# Designing an antibody against a Chitinophagaceae nitrogen fixation protein

The target is a nitrogen fixation protein from Chitinophagaceae: MEAPRSLCPSAPLYQGSRLLGIANEAGEVDILAQPLELNEGFVAAAQVGSPVGQRFRFVNKCVKSACQQWDGASQSCSVIKTVLDKIESTFWKEELVACGIRSSCRWYGQEGANACKVCPLVKYQY

Starting antibody Fv, with heavy (H:) and light (L:) chains each numbered sequentially: VH: QVQLVQSGAEVKKPGSSVKVSCKASGGSITQDFISWVRQAPGQGLEYLGYIIPYYGKSNYNEKFKGRVTITADKSTSTAYMELSSLRSEDTAVYYCARATFIVEQLDFDYDVWGQGTMVTVSS VL: DVVMTQSPLSLPVTLGQPASISCRSSQSLVNSGGNNFLNWFQQRPGQSPRRLIYKASNRDSGVPDRFSGSGSGTDFTLKISRVEAEDVGVYYCMQDRQLPPTFGQGTKLEIK

Structure prediction before any mutation:
């Protein structure tokens, strides 16, 4: 069991990243119940096509102050705070999907279940 | 690259309705904001409203509430804007624009716009 | 809704000279993290708008470094250090701190 708030649910694809979600045919990112370990075959195949951050969701450790999106004053991740601030709460879905990292998720530990209601809307550009 | 391709120009009579489409190619619109903006001849940009297809919910500029309907079809990656009870002052170019929340920017990325659809309302 | 007010609305400029456009919002555009959610768009004649600046001061990819943005809270400025012929068009500020996003009236930049 990894520590609370230790995992970033929207990490880049690099050393130690695991697969957290996959875009489906309807364009929704399906969050896996358990993250999958990546191998070199997947990494190589994923480089073909559109940017990986638009087709996949990765999890890796939250590096806190080493992350450009870290807010030192509040000791928290700015990404999830900003998304929650910008999306009107009357739009949010009530149900939560299964997620194998919720107990260790930086965003869930920080903002509670509301983080999970907007999590799928966050993308990396690369 | 995602591109937004809009339906062609329309000529409409006062009192009728117009429905403009905005189809994404090279990607999905499901987890984005799709906004609609218009520009009357010689005038500035005027915001109509948006939809977040993931939620299936829309929000409108109060000026147009009651006359504008914004919808999306996730399976075809197409958004629609319908404006009813048309008047001559509704003559404008109508644009769709995609906004995606991007971690690297900590903001929405508004750099994908459709080509515009001229709607002319005349008797 | 947040009201965005630009000045000037018409800006004739001599080629090679600087240009400056002001934008004022009716409400603060800064969030708790210190980010100002103010964008600048350029619309060249006959084209769709193109974003130049996001979060008040960050240039978008491919935007020449002669464009710069500054300001915080309610007062923002777009500067062009040396105006070129291709800069002709209308410039809009837009806030996306609060939904729905809203635009300023536009500033028409022309070459004298």
């Amino acid at each position: 069991m990894e520590a609370p708030r230790s995992l970033c649910p929207s990490a880049p694809l690099y050393q130690g990243s695991r697969l957290l979600g996959i875009a489906n045919e309807a364009g929704e990112v399906d969050i896996l119940a358990q993250p999958l370990e990546l191998n070199e075959g997947f990494v190589a195949a994923a480089q073909v096509g559109s940017p990986v951050g638009q087709r996949f969701r990765f999890v890796n450790k939250c590096v806190k102050s080493a992350c450009q999106q870290w807010d030192g004053a509040s000791q928290s991740c700015s990404v999830i705070k900003t998304v929650l601030d910008k999306i009107e709460s009357t739009f949010w879905k009530e149900e939560l999907v299964a997620c194998g990292i919720r107990s260790s998720c930086r965003w869930y530990g920080q903002e509670g279940a509301n983080a999970c209601k907007v999590c799928p809307l966050v993308k990396y550009q690369y | 690259q995602v591109q937004l391709v809009q339906s062609g120009a329309e000529v409409k009579k006062p009192g009728s309705s117009v429905k403009v489409s905005c189809k994404a190619s090279g990607g999905s619109i499901t987890q984005d904001f799709i906004s609609w903006v218009r520009q009357a001849p010689g005038q500035g940009l005027e915001y109509l409203g948006y939809i977040i297809p993931y939620y299936g919910k829309s929000n409108y500029n109060e000026k147009f509430k009651g006359r504008v309907t914004i919808t999306a079809d996730k399976s075809t990656s197409t958004a629609y804007m319908e404006l009813s009870s048309l008047r001559s002052e509704d003559t404008a170019v109508y644009y769709c624009a995609r906004a995606t929340f991007i971690v690297e920017q900590l903001d929405f990325d508004y750099d994908v716009w459709g080509q515009g659809t001229m709607v002319t309302v005349s008797s | 809704d947040v009201v965005m007010t630009q000045s000037p609305l018409s800006l004739p400029v001599t080629l090679g000279q600087p240009a400056s456009i002001s934008c004022r919002s009716s409400q603060s555009l800064v969030n708790s993290g210190g980010n100002n959610f103010l964008n600048w768009f350029q619309q060249r004649p006959g084209q769709s708008p193109r974003r130049l600046i996001y979060k008040a001061s960050n240039r978008d990819s491919g935007v020449p470094d002669r464009f710069s943005g500054s300001g915080s809270g309610t007062d923002f400025t777009l500067k062009i250090s040396r105006v070129e012929a291709e800069d002709v068009g209308v410039y809009y500020c837009m806030q996306d701190r609060q939904l729905p996003p809203t635009f300023g009236q536009g500033t028409k930049l022309e070459i004298k």

All structures and binding effects described here are predicted by computation, and none has been measured in a laboratory.

## The heavy-chain loops

What happens when H:Ser28→Tyr, H:Ser58→Val and H:Asp107→Ile are combined? On the target, whose residues carry no prefix, H:Ser28 grazes Ala26 and Gly27, H:Ser58 grazes Phe91, and H:Asp107 forms a salt bridge with Lys86.

Result: Predicted affinity decreases sharply, so the starting design remains the parent sequence, the one on which the next variant is built. No reliable binding pose emerges. Removing a charge partner of Lys86 is a plausible cause, though the edits cannot be separated.

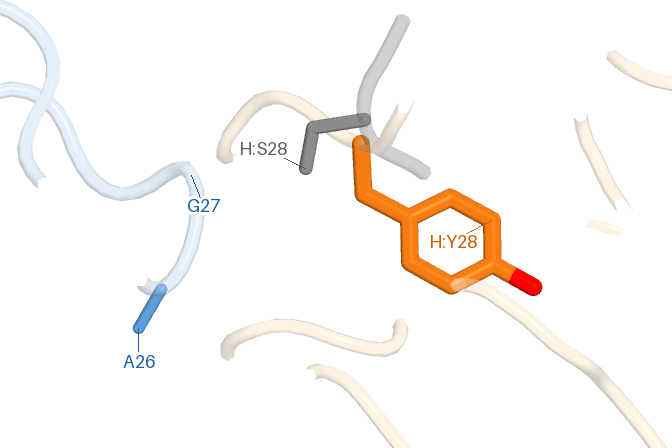
H:Ser28→Tyr near Ala26 and Gly27, overlaid on the parent sequence's pose, with the old side chain gray, the new one orange and target residues blue. Each close-up shows one of several predicted models, with close polar atoms joined by dashes; the text goes by what most predictions agree on, which may be fewer bonds.

How do H:Tyr54→Gln, H:Phe101→Tyr and H:Glu104→His fare together? H:Tyr54 lies against Glu28, Lys93, Pro120 and Leu121, and its backbone hydrogen-bonds to Lys93. H:Phe101 contacts Thr82, Val83 and Val122 and pairs backbones with Lys123. H:Glu104 touches Tyr124 and Gln125, hydrogen-bonding to the latter's backbone.

Result: The variant is predicted to be strongly deleterious and cannot be placed with confidence. It may suffer from losing a broad ring at H:54 or from adding a hydroxyl to the largely nonpolar surroundings of H:101.

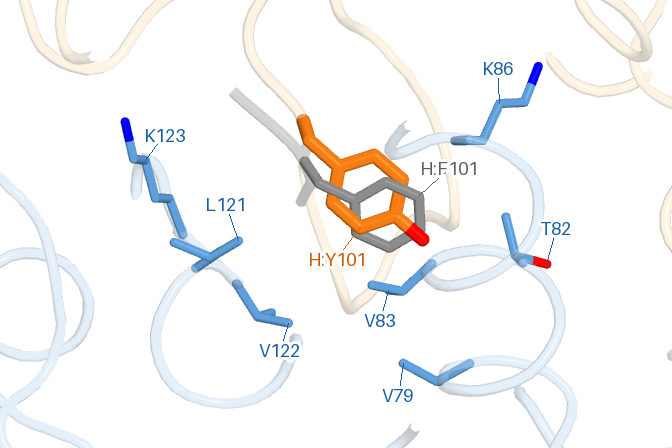
H:Phe101→Tyr among Thr82, Val83, Val122 and Lys123.

What follows from H:Thr100→Glu, H:Glu104→Gln and H:Leu106→Asn? H:Thr100 rests against Lys123, H:Glu104 against Tyr124 and Gln125, and H:Leu106 against the helical residues Ser78, Val79 and Thr82.

Result: The modelled interface improves, and all three edits enter the parent sequence. The new residues keep those contacts and add polar ones. H:Glu100 forms a salt bridge with Lys123, the H:Gln104 backbone hydrogen-bonds to Gln69, and H:Asn106 hydrogen-bonds to Ser78 and Thr82. Elsewhere, H:Asn59 gains contact with Phe91. Matching an acid to a lysine and an amide to two hydroxyl-bearing residues probably helps, but no single edit can take the credit.

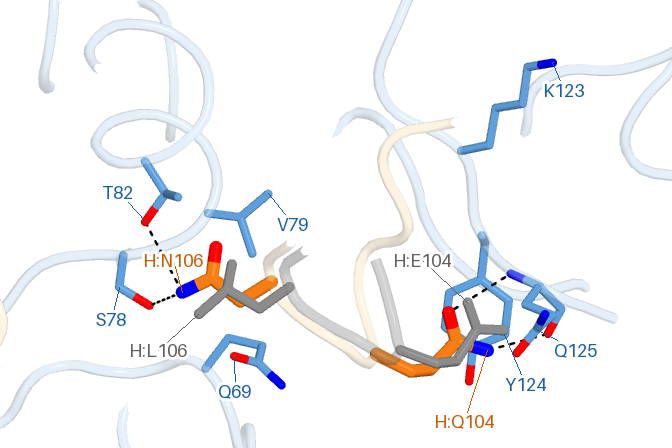
H:Glu104→Gln and H:Leu106→Asn with Gln69, Ser78, Thr82, Tyr124 and Gln125.

How does CDR-H3 respond to H:Glu100→Tyr, H:Phe101→Ile and H:Ile102→Trp? These neighbors respectively pair with Lys123, cover the Val83 and Val122 patch, and lean on Gln125.

Result: There is a large predicted loss, with no dependable pose. The acid facing Lys123 is gone and three consecutive side chains change shape, either of which could unsettle the loop.

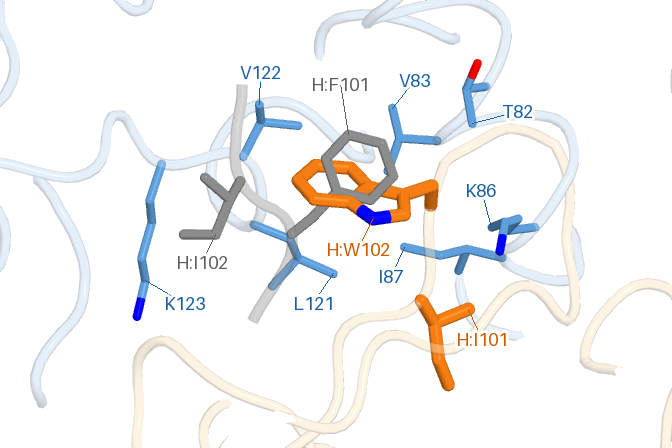
H:Phe101→Ile and H:Ile102→Trp overlaid on the parent sequence's pose near Val83, Val122 and Lys123.

What is the effect of H:Gly26→Thr, H:Asp32→Gln and H:Ile102→Ser? H:Gly26 only brushes Gln54, H:Asp32 forms a salt bridge with Lys123, and H:Ile102 contacts Gln125.

Result: The combination is computed to be unfavorable. H:Thr26 and H:Gln32 make no lasting target contact, while H:Ser102 just skims Lys123 and Gln125. H:Phe101 gains contact with Val79 and L:Asn31 hydrogen-bonds to Asp85, but L:Arg97 loses its salt bridge to Asp85 and H:Asn59 leaves Phe91. Fewer charge pairs and thinner packing likely account for the decline.

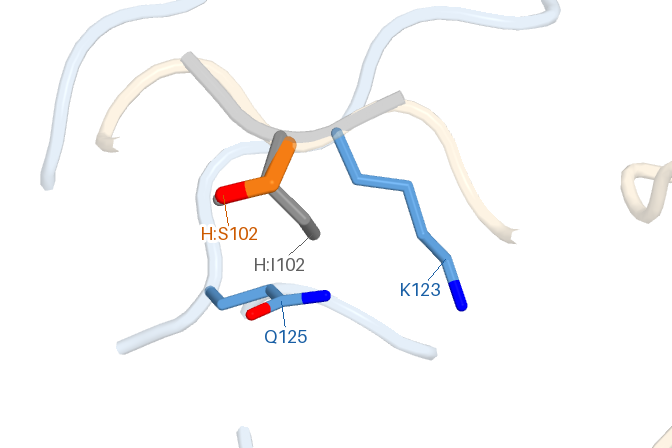
H:Ile102→Ser beside Lys123 and Gln125.

## Around Lys86, Phe91 and Leu121

What does H:Phe108→Leu do alone? The original CDR-H3 ring lies against Lys86.

Result: The modelled interface deteriorates markedly. H:Leu108 hardly reaches Lys86, and H:Arg98 now sits close to the like-charged Lys123, although H:Asn106 gains packing and a hydrogen bond with Gln69. The flat ring may support both the lysine's long side chain and the loop's shape in a way that leucine cannot.

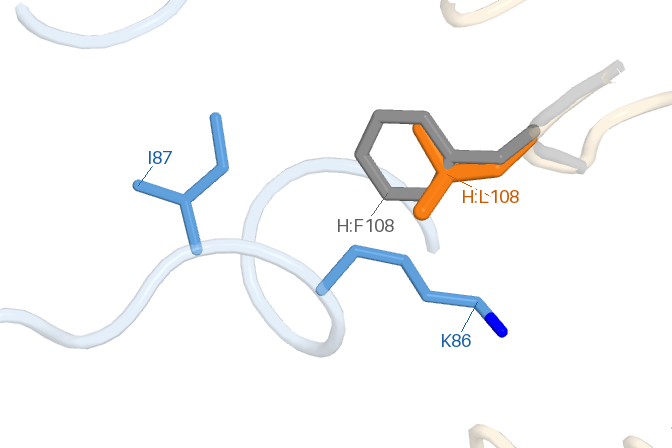
H:Phe108→Leu next to Lys86 and Ile87.

How does H:Gln31→Leu in CDR-H1 compare? In the parent sequence, the glutamine hydrogen-bonds to the backbone of Pro120.

Result: Predicted affinity increases, and the edit is carried forward. H:Leu31 gives up the hydrogen bond and settles against Pro120 and Leu121. Covering these nonpolar side chains appears to be worth more than a polar bond that competes with water.

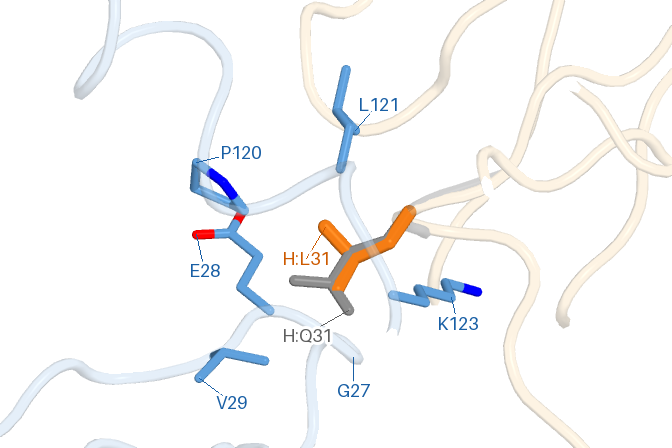
H:Gln31→Leu near Glu28, Pro120 and Leu121.

What comes of H:Tyr55→Met in CDR-H2? The tyrosine contacts Phe91, Trp92, Lys93 and Leu121 and hydrogen-bonds to the Lys117 backbone.

Result: This single edit is predicted to be highly deleterious, leaving the binding pose uncertain. Methionine is hydrophobic but flexible, and it lacks both the ring and the hydroxyl that this site seems to use.

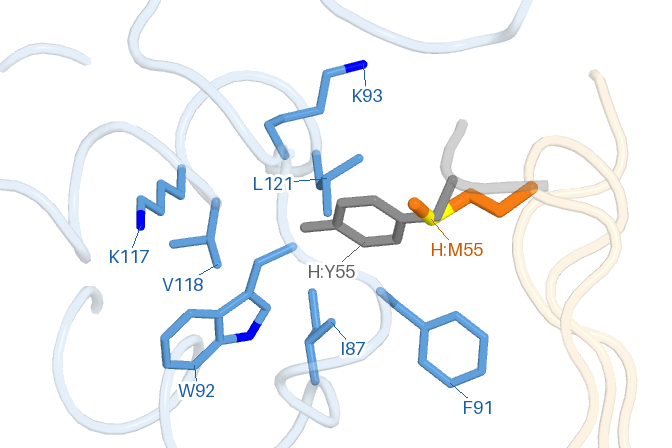
H:Tyr55→Met among Phe91, Trp92, Lys93, Lys117 and Leu121.

## The central contacts and the rim

How do H:Tyr54→Gln, H:Gln104→Ser and L:Phe37→Trp act together? H:Tyr54 spans Glu28, Lys93, Pro120 and Leu121. H:Gln104 engages Gln69, Tyr124 and Gln125, while L:Phe37 in CDR-L1 rests on Thr82 and Lys86.

Result: A large predicted loss follows, and no pose can be trusted. Both variants containing H:Tyr54→Gln fare badly, which suggests that the ring matters without isolating it. The shorter serine or bulkier tryptophan could also contribute.

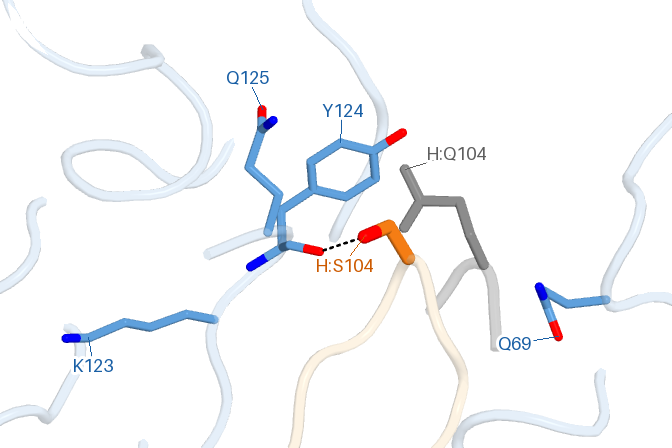
H:Gln104→Ser with Gln69, Lys123, Tyr124 and Gln125.

What happens with H:Gly26→Phe, H:Phe33→Leu and H:Phe101→Met? The glycine lightly touches Gln54, H:Phe33 contacts Ile87, and H:Phe101 sits against Thr82, Val83 and Val122.

Result: Predicted affinity decreases steeply, with no credible placement on the target. Both ring replacements remain hydrophobic, so shape may matter here, although a bulky residue in place of glycine could also distort CDR-H1.

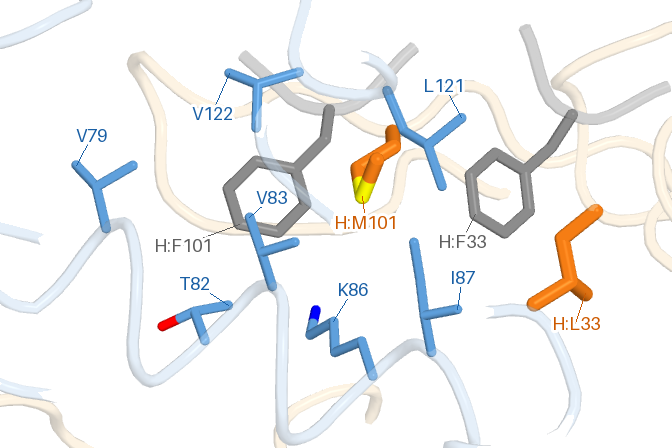
H:Phe101→Met and H:Phe33→Leu near Thr82, Val83, Ile87 and Val122.

What is the outcome of H:Lys57→Ile, H:Phe101→Tyr and L:Asp96→Tyr? H:Lys57 lies along Phe91 and hydrogen-bonds to the Thr90 backbone. H:Phe101 covers the valine patch, and L:Asp96 holds Lys86 through a salt bridge and a backbone hydrogen bond.

Result: The variant is computed to be very unfavorable, and its pose is unresolved. Possible reasons include the loss of polar partners for Thr90 and Lys86 and, again, the extra hydroxyl at H:101.

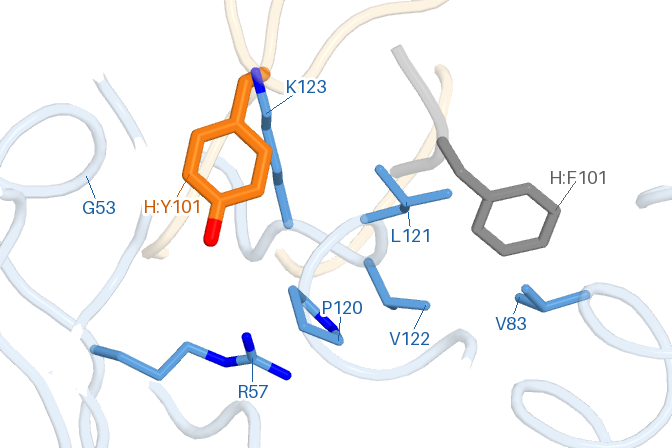
H:Phe101→Tyr overlaid on the parent sequence's pose near Val83, Leu121, Val122 and Lys123.

What does H:Ser28→Asn do? This CDR-H1 serine makes only glancing contact with Ala26 and Gly27.

Result: The edit is predicted to be neutral and is not kept. H:Asn28 merely brushes Gly27, so exchanging small polar residues at this rim position seems to matter little.

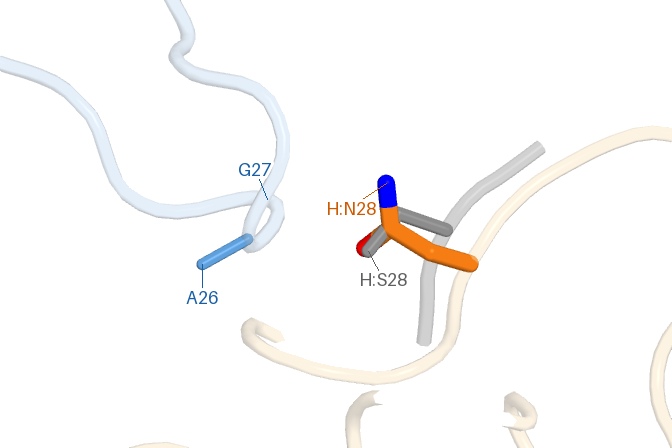
H:Ser28→Asn beside Ala26 and Gly27.

## The target's lysines and neighboring patches

How do H:Glu100→Asp, H:Phe101→Ser and H:Asn106→His affect CDR-H3? H:Glu100 pairs with Lys123, H:Phe101 contacts Thr82 and the two valines, and H:Asn106 touches Val79 while hydrogen-bonding to Ser78 and Thr82.

Result: The modelled interface deteriorates severely, yielding no reliable pose. Serine probably leaves the nonpolar patch uncovered, while the shorter acid and larger histidine may miss their polar partners.

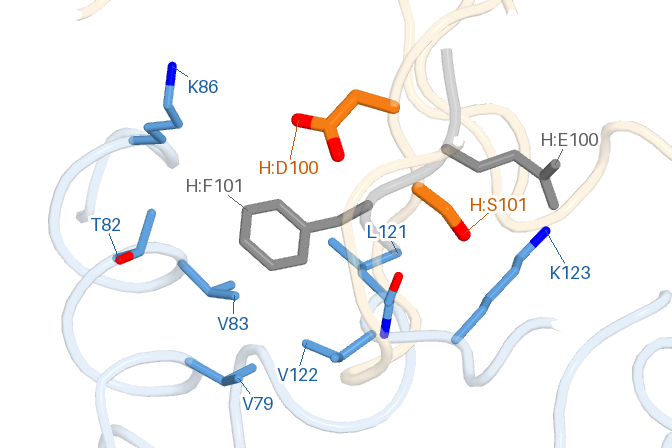
H:Phe101→Ser and H:Glu100→Asp overlaid on the parent sequence's pose near Thr82, Val83, Val122 and Lys123.

What follows from L:Asp96→Lys alone? This CDR-L3 aspartate makes a salt bridge and a backbone hydrogen bond with Lys86.

Result: The predicted loss is large, and the antibody no longer docks convincingly. Reversing the charge removes the salt bridge and would put two lysines close together, so lost attraction and added repulsion are the likely causes.

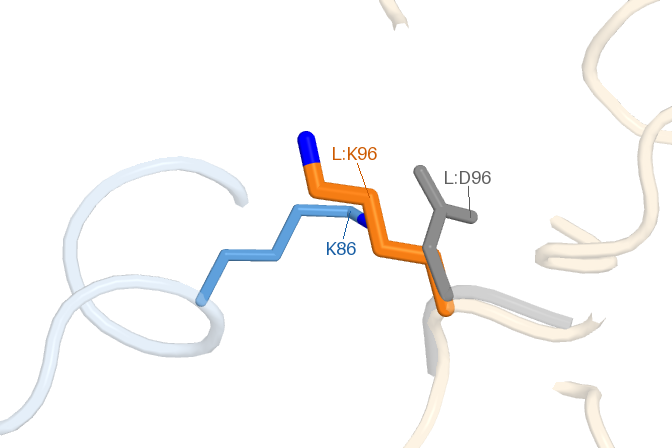
L:Asp96→Lys overlaid on the parent sequence's pose beside Lys86.

How does a variant with H:Lys57→Val, H:Phe101→Ala and H:Ile102→Trp fare? H:Lys57 engages Thr90 and Phe91, H:Phe101 meets Thr82, Val83 and Val122, and H:Ile102 touches Gln125.

Result: These edits are predicted to be strongly deleterious, with no well-defined pose. Alanine offers little surface in place of the ring. Every variant that replaces H:Phe101 does poorly, which points to its importance, though each also carries other edits.

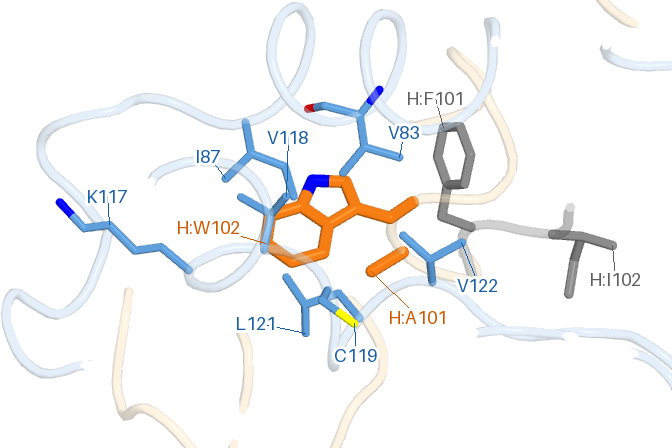
H:Phe101→Ala and H:Ile102→Trp overlaid on the parent sequence's pose near Val83, Ile87, Leu121 and Val122.

What is the effect of H:Leu31→Glu, H:Tyr50→Gly and H:Tyr54→Arg? H:Leu31 and H:Tyr54 share Pro120 and Leu121, H:Tyr54 also meets Glu28 and Lys93, and H:Tyr50 lies against Phe91.

Result: The set is computed to be highly unfavorable, and its contacts cannot be assigned reliably. Two charges beside a nonpolar patch are probably costly to bury, and glycine leaves no side chain to meet Phe91.

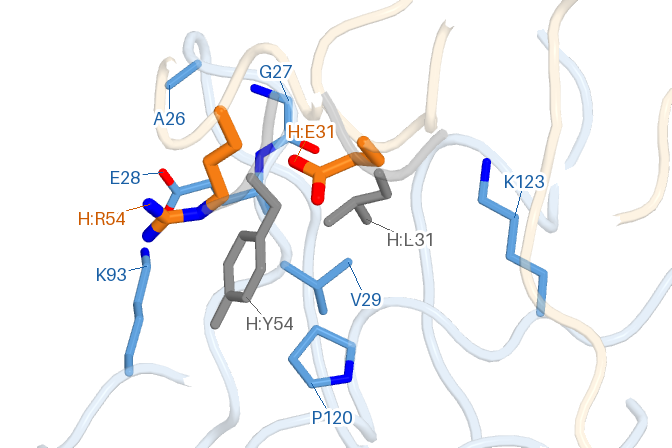
H:Tyr54→Arg and H:Leu31→Glu overlaid on the parent sequence's pose near Glu28, Lys93 and Pro120.

## The whole interface

The best design carries H:Gln31→Leu, H:Thr100→Glu, H:Glu104→Gln and H:Leu106→Asn. It shows a large predicted gain over the start, and its interface is modelled with confidence.

Final sequence: VH: QVQLVQSGAEVKKPGSSVKVSCKASGGSITLDFISWVRQAPGQGLEYLGYIIPYYGKSNYNEKFKGRVTITADKSTSTAYMELSSLRSEDTAVYYCARAEFIVQQNDFDYDVWGQGTMVTVSS VL: DVVMTQSPLSLPVTLGQPASISCRSSQSLVNSGGNNFLNWFQQRPGQSPRRLIYKASNRDSGVPDRFSGSGSGTDFTLKISRVEAEDVGVYYCMQDRQLPPTFGQGTKLEIK

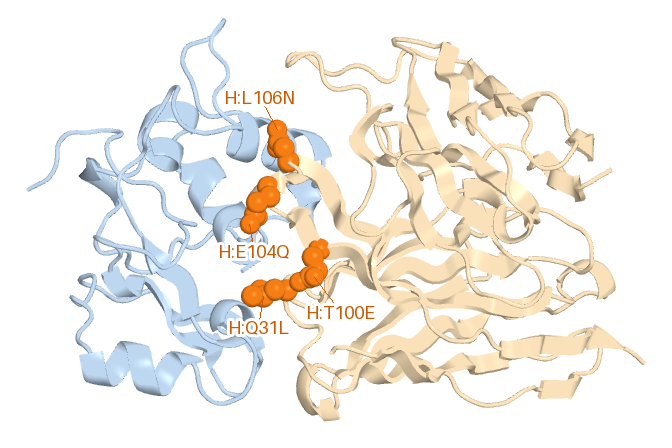
The final complex, with the target pale blue, the antibody pale orange and side chains that differ from the start shown as orange spheres.

The predictions favor acidic partners for two target lysines: H:Asp32 and H:Glu100 for Lys123, and H:Asp107 and L:Asp96 for Lys86, with the H:Phe108 ring alongside. On the nonpolar patches they favor leucine at H:31 against Pro120 and Leu121, and tyrosine at H:55 against Phe91 and Trp92. Single edits support the choices at H:31, H:55, H:108 and L:96. The other acids, the rings of H:Tyr54 and H:Phe101, and the amides H:Gln104 and H:Asn106 have support only from contacts and combined edits.

The predictions argue against removing or reversing the charges that face these lysines, trading interface rings for smaller or more flexible side chains, and placing charges against Pro120 and Leu121.